An antibody Fv against ribosomal protein eL31

The starting design is an antibody Fv modelled against a helix-and-loop surface of eL31, a protein of the large ribosomal subunit. Every structure and binding verdict here comes from computation rather than experiment.

Target: MAPTKKGEKKKGRSAINEVVTREYTINVHKRIHGVSFKKRAPRAIKEIRKFAVKEMGTPDVRIDTRLNKAVWSKGVRNVPYRIRVRLSRKRNEDEDSPNKLYTLVTYVPVTTCKGLQTVNVDEN

Starting design: VH: QVQLQQSGAELMKPGASVKISCKATGYSILDNIMAWVKQRPGHGLEWIGEIYARYGFSNYNEKFKGKATFTADTSSNTAYMQLSSLTSEDSAVYYCARKSRSTEALDYWGQGTTLTVSS VL: DIQMTQTTSSLSASLGDRVTISCRASQDIEKFLNWYQQKPDGTVKLLIYYVSYLHSGVPSRFSGSGSGTDYSLTISNLEQEDIATYFCQQNYDFDWTFGGGTKLEIK

Structure prediction before any mutation:
């Protein structure tokens, strides 16, 4: 009786080499709760970065200009309660970088985030 | 090549004010947050705060509110820190350092500016 | 504020040695931990970000590990140019902090 063919399933489905894009709704308000109300915009960016690192597994996170504008557009104190973002893990073209992959975080403009779920996006 | 060149050493009397400069070359100070760090002998490193030159916003460590003030001149690509009402506790080496846009680590540092406050 | 503790303030080691410097955070910082080198002349450079990622130009004899509250920097095959003070720093919180530093001397 044999064969415990457990899985020589390849681990890390090459997440390092895989370009992946997903859309998420980030609850910005919950993530900045209880820390400081005076500096909401920069704190929101910080929390978005932490979210992206956790979800995509790379410490190299680049915030797209449109996302920065969406977070900062209503001043330092008035940030979106929730924000829809697209996280794209991409290959780093800078050969001087020790990291081959980075995550680009882009803004997804929506009229409401209510009911939106995390989805994979088929792209490049 | 990214470089941060700070102004030279300062010898000041208590109660005075001093302005330390940090000139950036190799990038625009509009593109990265600039942090300021204090090092007293035997006390390690303390974060003073940071300036978001693009947004005209500065974030200060609560400990340094009222002590430090950050400004930036984009035409000269230079950041400044002013320290007011100097006391002997302000004697330290002060660094400016660039925050990486991608990792938020301090990837380039100025050479440091020694401030001595003595009566 | 999150306190960063480097309990060893100084170390002495010989050329070629393997040296480990410890850093502890007062709470889980989820690997948002960086290492800096300060040379005797005051020059400061980033060595490692996010626990284990080498900054550009940093020799591979430097490495980092850890998670949660406990982190370390390892220098293998110690060289004369490694005489410096090493600081850990958390950038998990908006108000980030440094460890007290560990001064490395070569016998």
């Amino acid at each position: 009786m044999a064969p415990t063919k457990k899985g020589e399933k390849k681990k890390g489905r090459s997440a390092i080499n895989e370009v992946v894009t997903r859309e998420y709704t980030i609850n910005v308000h919950k993530r900045i709760h209880g820390v400081s109300f005076k500096k909401r915009a920069p704190r929101a960016i910080k929390e978005i970065r932490k979210f992206a690192v956790k979800e995509m597994g790379t410490p190299d996170v680049r915030i797209d200009t449109r996302l920065n504008k969406a977070v900062w557009s209503k001043g330092v104190r008035n940030v979106p309660y929730r924000i829809r973002v697209r996280l794209s893990r991409k290959r780093n073209e800078d050969e001087d970088s020790p990291n081959k992959l980075y995550t680009l975080v882009t803004y997804v403009p929506v009229t409401t985030c209510k009911g939106l779920q995390t989805v994979n996006v088929d792209e490049n | 090549q990214v470089q941060l060149q700070q102004s030279g050493a300062e010898l000041m009397k208590p109660g005075a004010s001093v302005k330390i400069s940090c000139k950036a070359t190799g990038y625009s100070i509009l593109d990265n947050i600039m942090a300021w760090v204090k090092q007293r002998p035997g006390h390690g490193l303390e974060w003073i705060g940071e300036i978001y030159a693009r947004y005209g916003f500065s974030n200060y460590n609560e400990k340094f509110k009222g002590k430090a003030t950050f400004t930036a001149d984009t035409s000269s690509n230079t950041a400044y820190m002013q320290l007011s009402s100097l006391t002997s506790e302000d004697s330290a080496v002060y660094y400016c350092a660039r925050k990486s846009r991608s990792t938020e680590a301090l990837d380039y540092w100025g050479q440091g500016t020694t401030l001595t406050v003595s009566s | 504020d999150i306190q960063m503790t480097q309990t060893t303030s100084s170390l002495s080691a010989s050329l070629g040695d393997r040296v480990t410097i410890s850093c502890r955070a007062s709470q889980d910082i989820e690997k948002f931990l960086n290492w800096y080198q300060q040379k005797p002349d005051g020059t400061v450079k980033l060595l490692i970000y996010y626990v284990s990622y080498l900054h550009s130009g940093v020799p591979s004899r430097f490495s980092g590990s850890g998670s949660g509250t406990d982190y370390s920097l390892t220098i293998s095959n110690l060289e004369q140019e490694d005489i410096a003070t090493y600081f850990c720093q958390q950038n998990y919180d908006f108000d980030w902090t440094f460890g007290g530093g560990t001064k490395l001397e070569i016998k």

Numbering runs sequentially along each chain. HC and LC mark the binder's heavy and light chains, and all other residues are the target's.

Aromatic side chains in CDR-H2 gather around target W72. CDR-H3 hydrogen-bonds through its backbone to R49 and V61, while HC E104 forms salt bridges with K46 and R49. Light-chain aromatics cover K50, V53 and P59, and LC F94 rests against K39, P42 and R43.

Q: How does predicted affinity respond to Y to F at LC position 53 with L to T at LC position 54: enhanced, reduced or neutral?

A: Neutral. In CDR-L2, LC F53 keeps tyrosine's contacts with target P59 and N99, so the hydroxyl seems dispensable. Either residue at LC 54 only grazes P98. A salt bridge appears between LC D93 and R43 without shifting the outcome. The starting design stays.

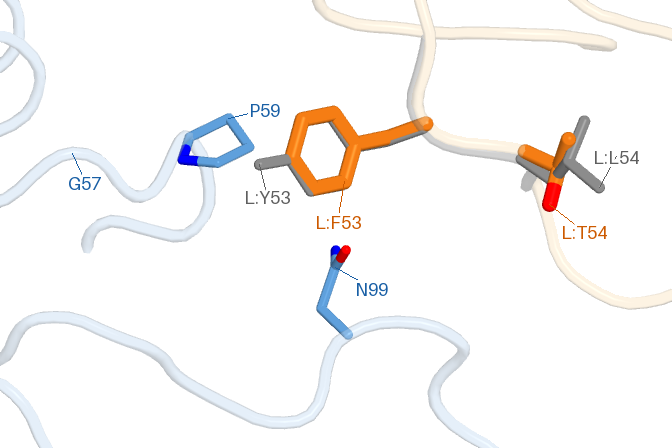
LC Y53F and L54T near target G57, P59 and N99, with old side chains gray, new ones orange and target residues blue. Only one of the repeated predictions is pictured each time, with dashes for its possible hydrogen bonds; only those that persist from model to model count as bonds in the text.

Q: Is Y to L at HC position 52, with Y to I at LC position 92, a predicted upgrade?

A: No, it's a large downgrade. HC Y52 lay against target P42 and W72, while LC Y92 lay along K50 and hydrogen-bonded to it through the backbone. Smaller aliphatic side chains may cover these surfaces poorly, but the candidate cannot be placed reliably, and either mutation could be responsible.

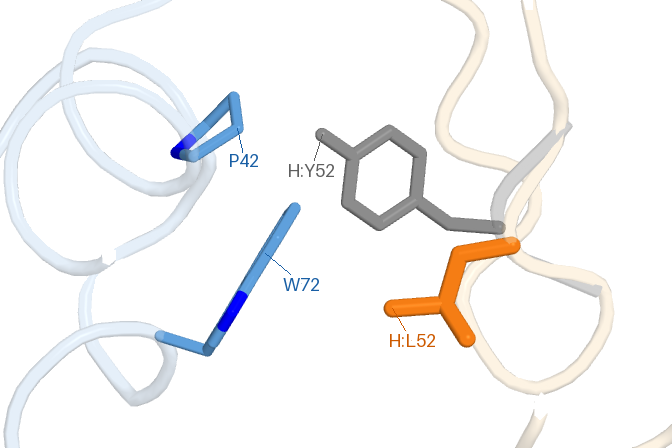
HC Y52L, overlaid on the earlier pose, beside target P42 and W72.

Q: Would R to Q at HC position 101, with Y to F at LC position 53, change predicted binding?

A: No, essentially not. HC 101, in CDR-H3, bonds to target R49 through its backbone, which glutamine does as well as arginine. LC F53 again keeps P59 and N99. Neither mutation is retained.

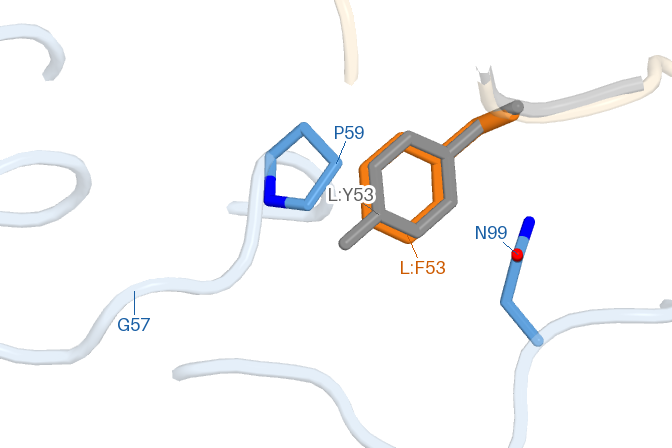
LC Y53F beside target G57, P59 and N99.

Q: Which category fits the predicted effect of R to P at HC position 101 with S to F at HC position 102?

A: Affinity-enhancing. The backbone bonds to target R49 and V61 survive, and HC F102 reaches R62 as well as D60, which serine already touched. Proline may steady the loop, and it removes a positive charge near a basic surface. The two effects are not separated here. This candidate becomes the best design so far.

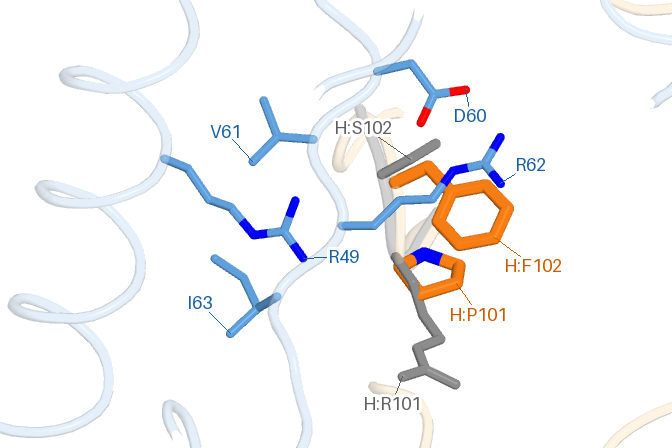
HC R101P and S102F with target R49, D60, V61, R62 and I63.

Q: Is Y to F at LC position 50, with F to G at LC position 94, expected to be an upgrade?

A: No, it's a downgrade. LC F50 still covers target V53 and P59, but glycine in CDR-L3 gives up the contacts with K39, P42 and R43. HC F57 and HC N59 also lose K39, and HC K65 comes close to the like-charged K38. The emptied space at LC 94 is the likelier cause, though it is not tested alone.

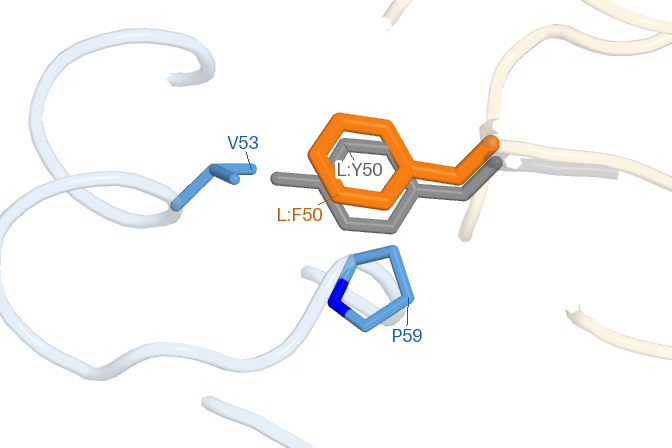
LC Y50F beside target V53 and P59.

Q: Would Y to R at LC position 53 make the modelled binding any different?

A: Yes, much weaker. Tyrosine sat against target P59 and N99, whereas the arginine candidate has no dependable placement. Since phenylalanine is tolerated, the site probably wants a flat, uncharged ring over the proline.

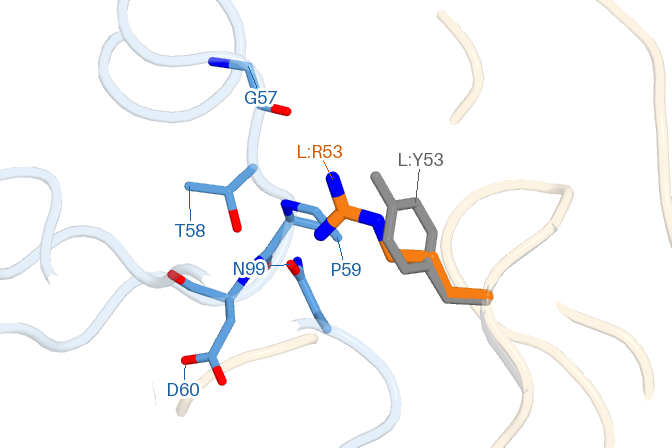
LC Y53R, overlaid on the earlier pose, with target G57, T58, P59, D60 and N99.

Q: How should the prediction for Y to A at LC position 49, with D to P at LC position 93, be categorised?

A: Strongly affinity-reducing. Alanine at this framework position loses tyrosine's contact with target P59. LC P93 leans on R43, which aspartate only brushed, but removes a negative charge beside basic residues. HC F57 and HC N59 lose K39. At K50, LC Y92 trades its backbone bond for another hydrogen bond and LC E30 gains a salt bridge, evidently too little to compensate. Either mutation may be costly.

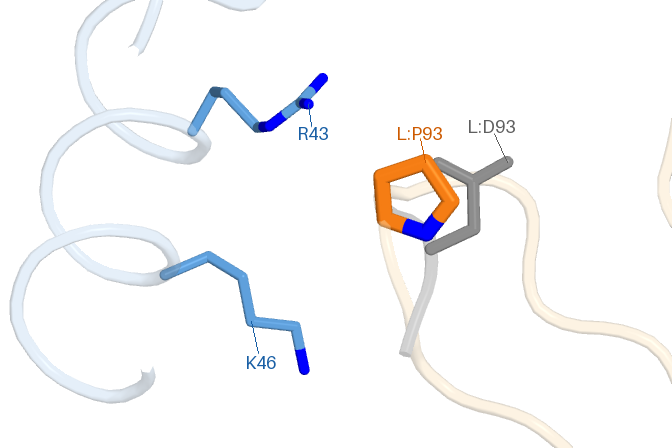
LC D93P beside target R43 and K46.

Q: Do N to Y at HC position 59 and P to Y at HC position 101 make a predicted upgrade?

A: No, they make a severe downgrade. HC N59 hydrogen-bonded to target K39, and the HC P101 backbone to R49. The added rings may crowd the interface, but the modelled complex is too uncertain to show this or single out either mutation.

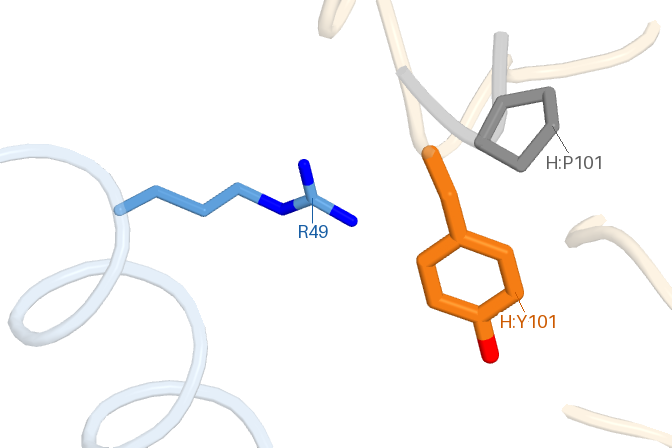
HC P101Y beside target R49.

Q: Would F to L at LC position 94 alter the predicted binding strength?

A: Yes, it binds more strongly in the model. Leucine keeps target K39, P42 and R43 and adds K46, perhaps because a branched side chain fits between their hydrocarbon portions better than a rigid ring. HC T103 and LC Y49 gain contact with D60, the latter also by a hydrogen bond, while HC F57 loses K39. This is now the best design so far.

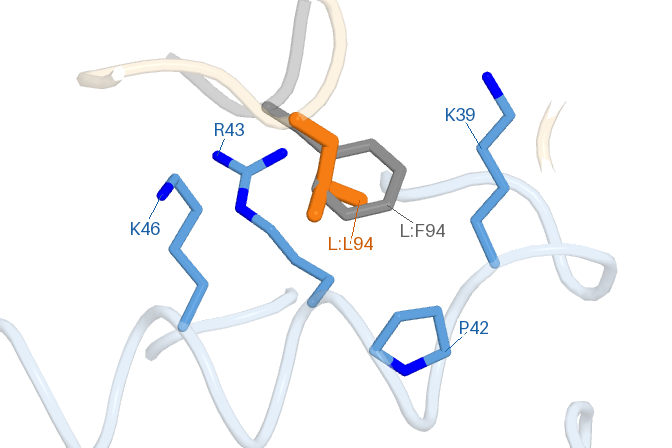
LC F94L among target K39, P42, R43 and K46.

Q: Is Y to T at HC position 55 predicted to enhance affinity, reduce it or be neutral?

A: It reduces it sharply. Tyrosine rested on target W72, and threonine makes no lasting contact. HC Y52 also loses P42, HC N59 its bond to K39, and HC T103 its contact with D60. The ring on W72 seems to help seat the wider heavy-chain surface.

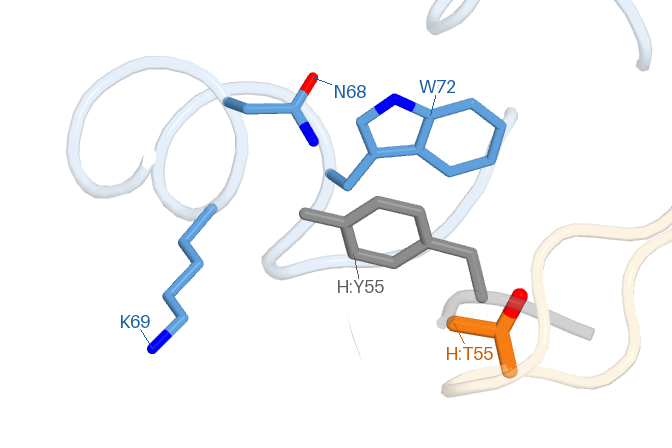
HC Y55T near target N68, K69 and W72.

Q: Is Y to F at HC position 55, with P to R at HC position 101, a computed upgrade on the best design so far?

A: No, it's a downgrade. HC F55 still meets target W72, HC R101 keeps the backbone bond to R49, and HC F57 gains K38, so the contacts do not explain the drop. The missing hydroxyl, a looser loop or the restored positive charge could each contribute.

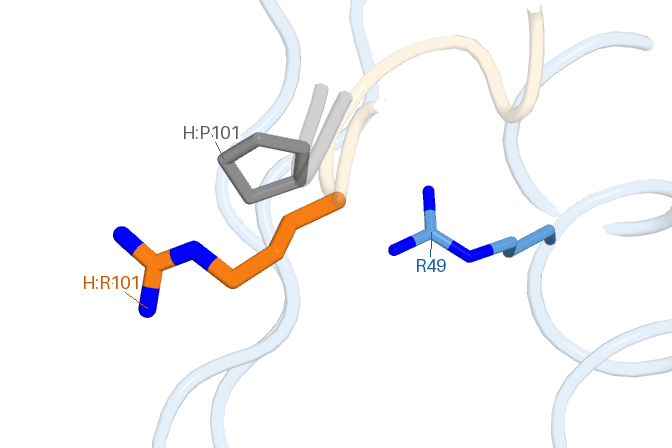
HC P101R beside target R49.

Q: Would Y to H at LC position 92 be expected to change binding?

A: No, hardly at all. Histidine keeps the packing and backbone bond with target K50 and adds another hydrogen bond to it, while HC T103 loses D60. A smaller polar ring seems to serve equally well, and tyrosine stays.

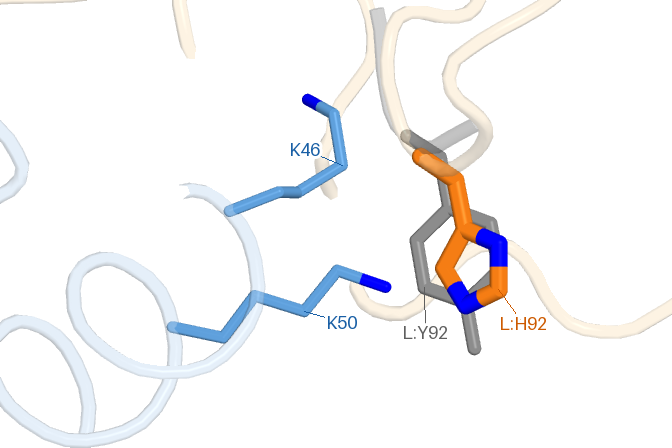
LC Y92H beside target K46 and K50.

Q: What is the predicted category for I to Y at HC position 33 with W to F at LC position 96?

A: Affinity-enhancing. In CDR-H1, tyrosine just reaches target P42 and W72, where isoleucine had no stable contact. Neither residue at LC 96 holds the target. HC Y52 gains a hydrogen bond to N68 and loses P42, while HC T103 loses D60 and LC Y49 its bond to D60. The gain may come from repacking within the binder, and neither mutation can be credited alone. Both are carried forward.

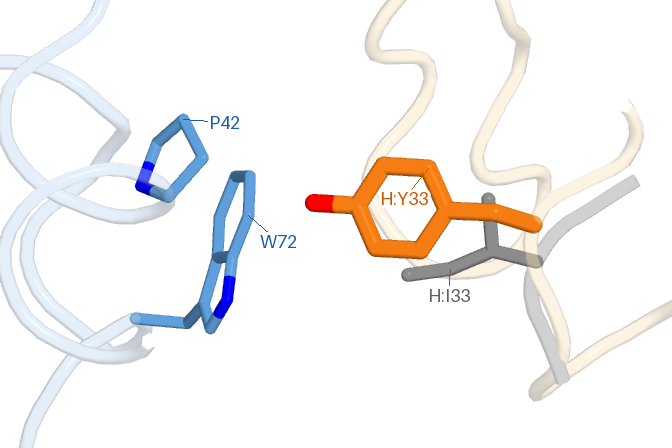
HC I33Y near target P42 and W72.

Q: Is F to S at HC position 102 a predicted upgrade?

A: No, it's a sideways move. Serine gives up the packing against target D60 and R62 but keeps the backbone bonds to R49 and V61. The backbone therefore seems to matter most, which hints that proline drove the earlier paired gain. Phenylalanine stays.

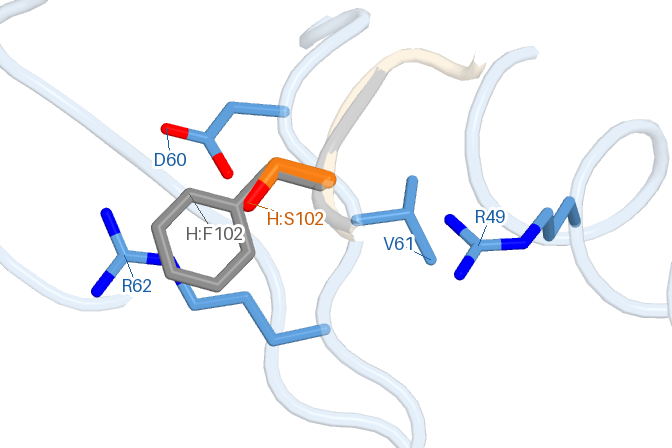
HC F102S with target R49, D60, V61 and R62.

The best design overall carries HC I33Y, R101P and S102F with LC F94L and W96F. It is predicted to bind far better than the start, with a confidently modelled interface.

Final design: VH: QVQLQQSGAELMKPGASVKISCKATGYSILDNYMAWVKQRPGHGLEWIGEIYARYGFSNYNEKFKGKATFTADTSSNTAYMQLSSLTSEDSAVYYCARKSPFTEALDYWGQGTTLTVSS VL: DIQMTQTTSSLSASLGDRVTISCRASQDIEKFLNWYQQKPDGTVKLLIYYVSYLHSGVPSRFSGSGSGTDYSLTISNLEQEDIATYFCQQNYDLDFTFGGGTKLEIK

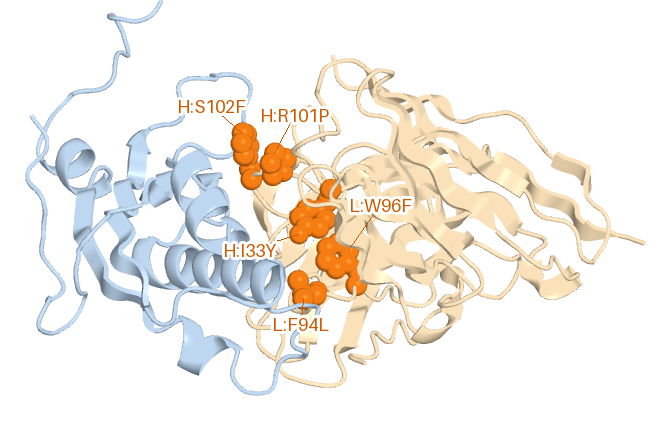
The final complex, with the target pale blue, the binder pale orange and side chains that differ from the start as orange spheres.

The predictions favor aromatic cover on the target's exposed hydrophobic residues: HC Y52, Y55 and F57 around W72, and LC Y49, Y50 and Y53 around P59. Along the basic helix they favor leucine at LC 94 and a ring, tyrosine or histidine, at LC 92. HC E104 pairs with K46 and R49 and LC D95 with K39, though neither acid is varied. CDR-H3 should keep its backbone bonds to R49 and V61, with proline preferred at HC 101 and either phenylalanine or serine at HC 102. HC Y33 and LC F96 are favored as a pair.

The clearest changes to avoid are threonine at HC 55 and arginine at LC 53. Paired mutations also caution against shrinking HC 52 or LC 49, stripping LC 94 to glycine, and putting tyrosines at HC 59 and 101.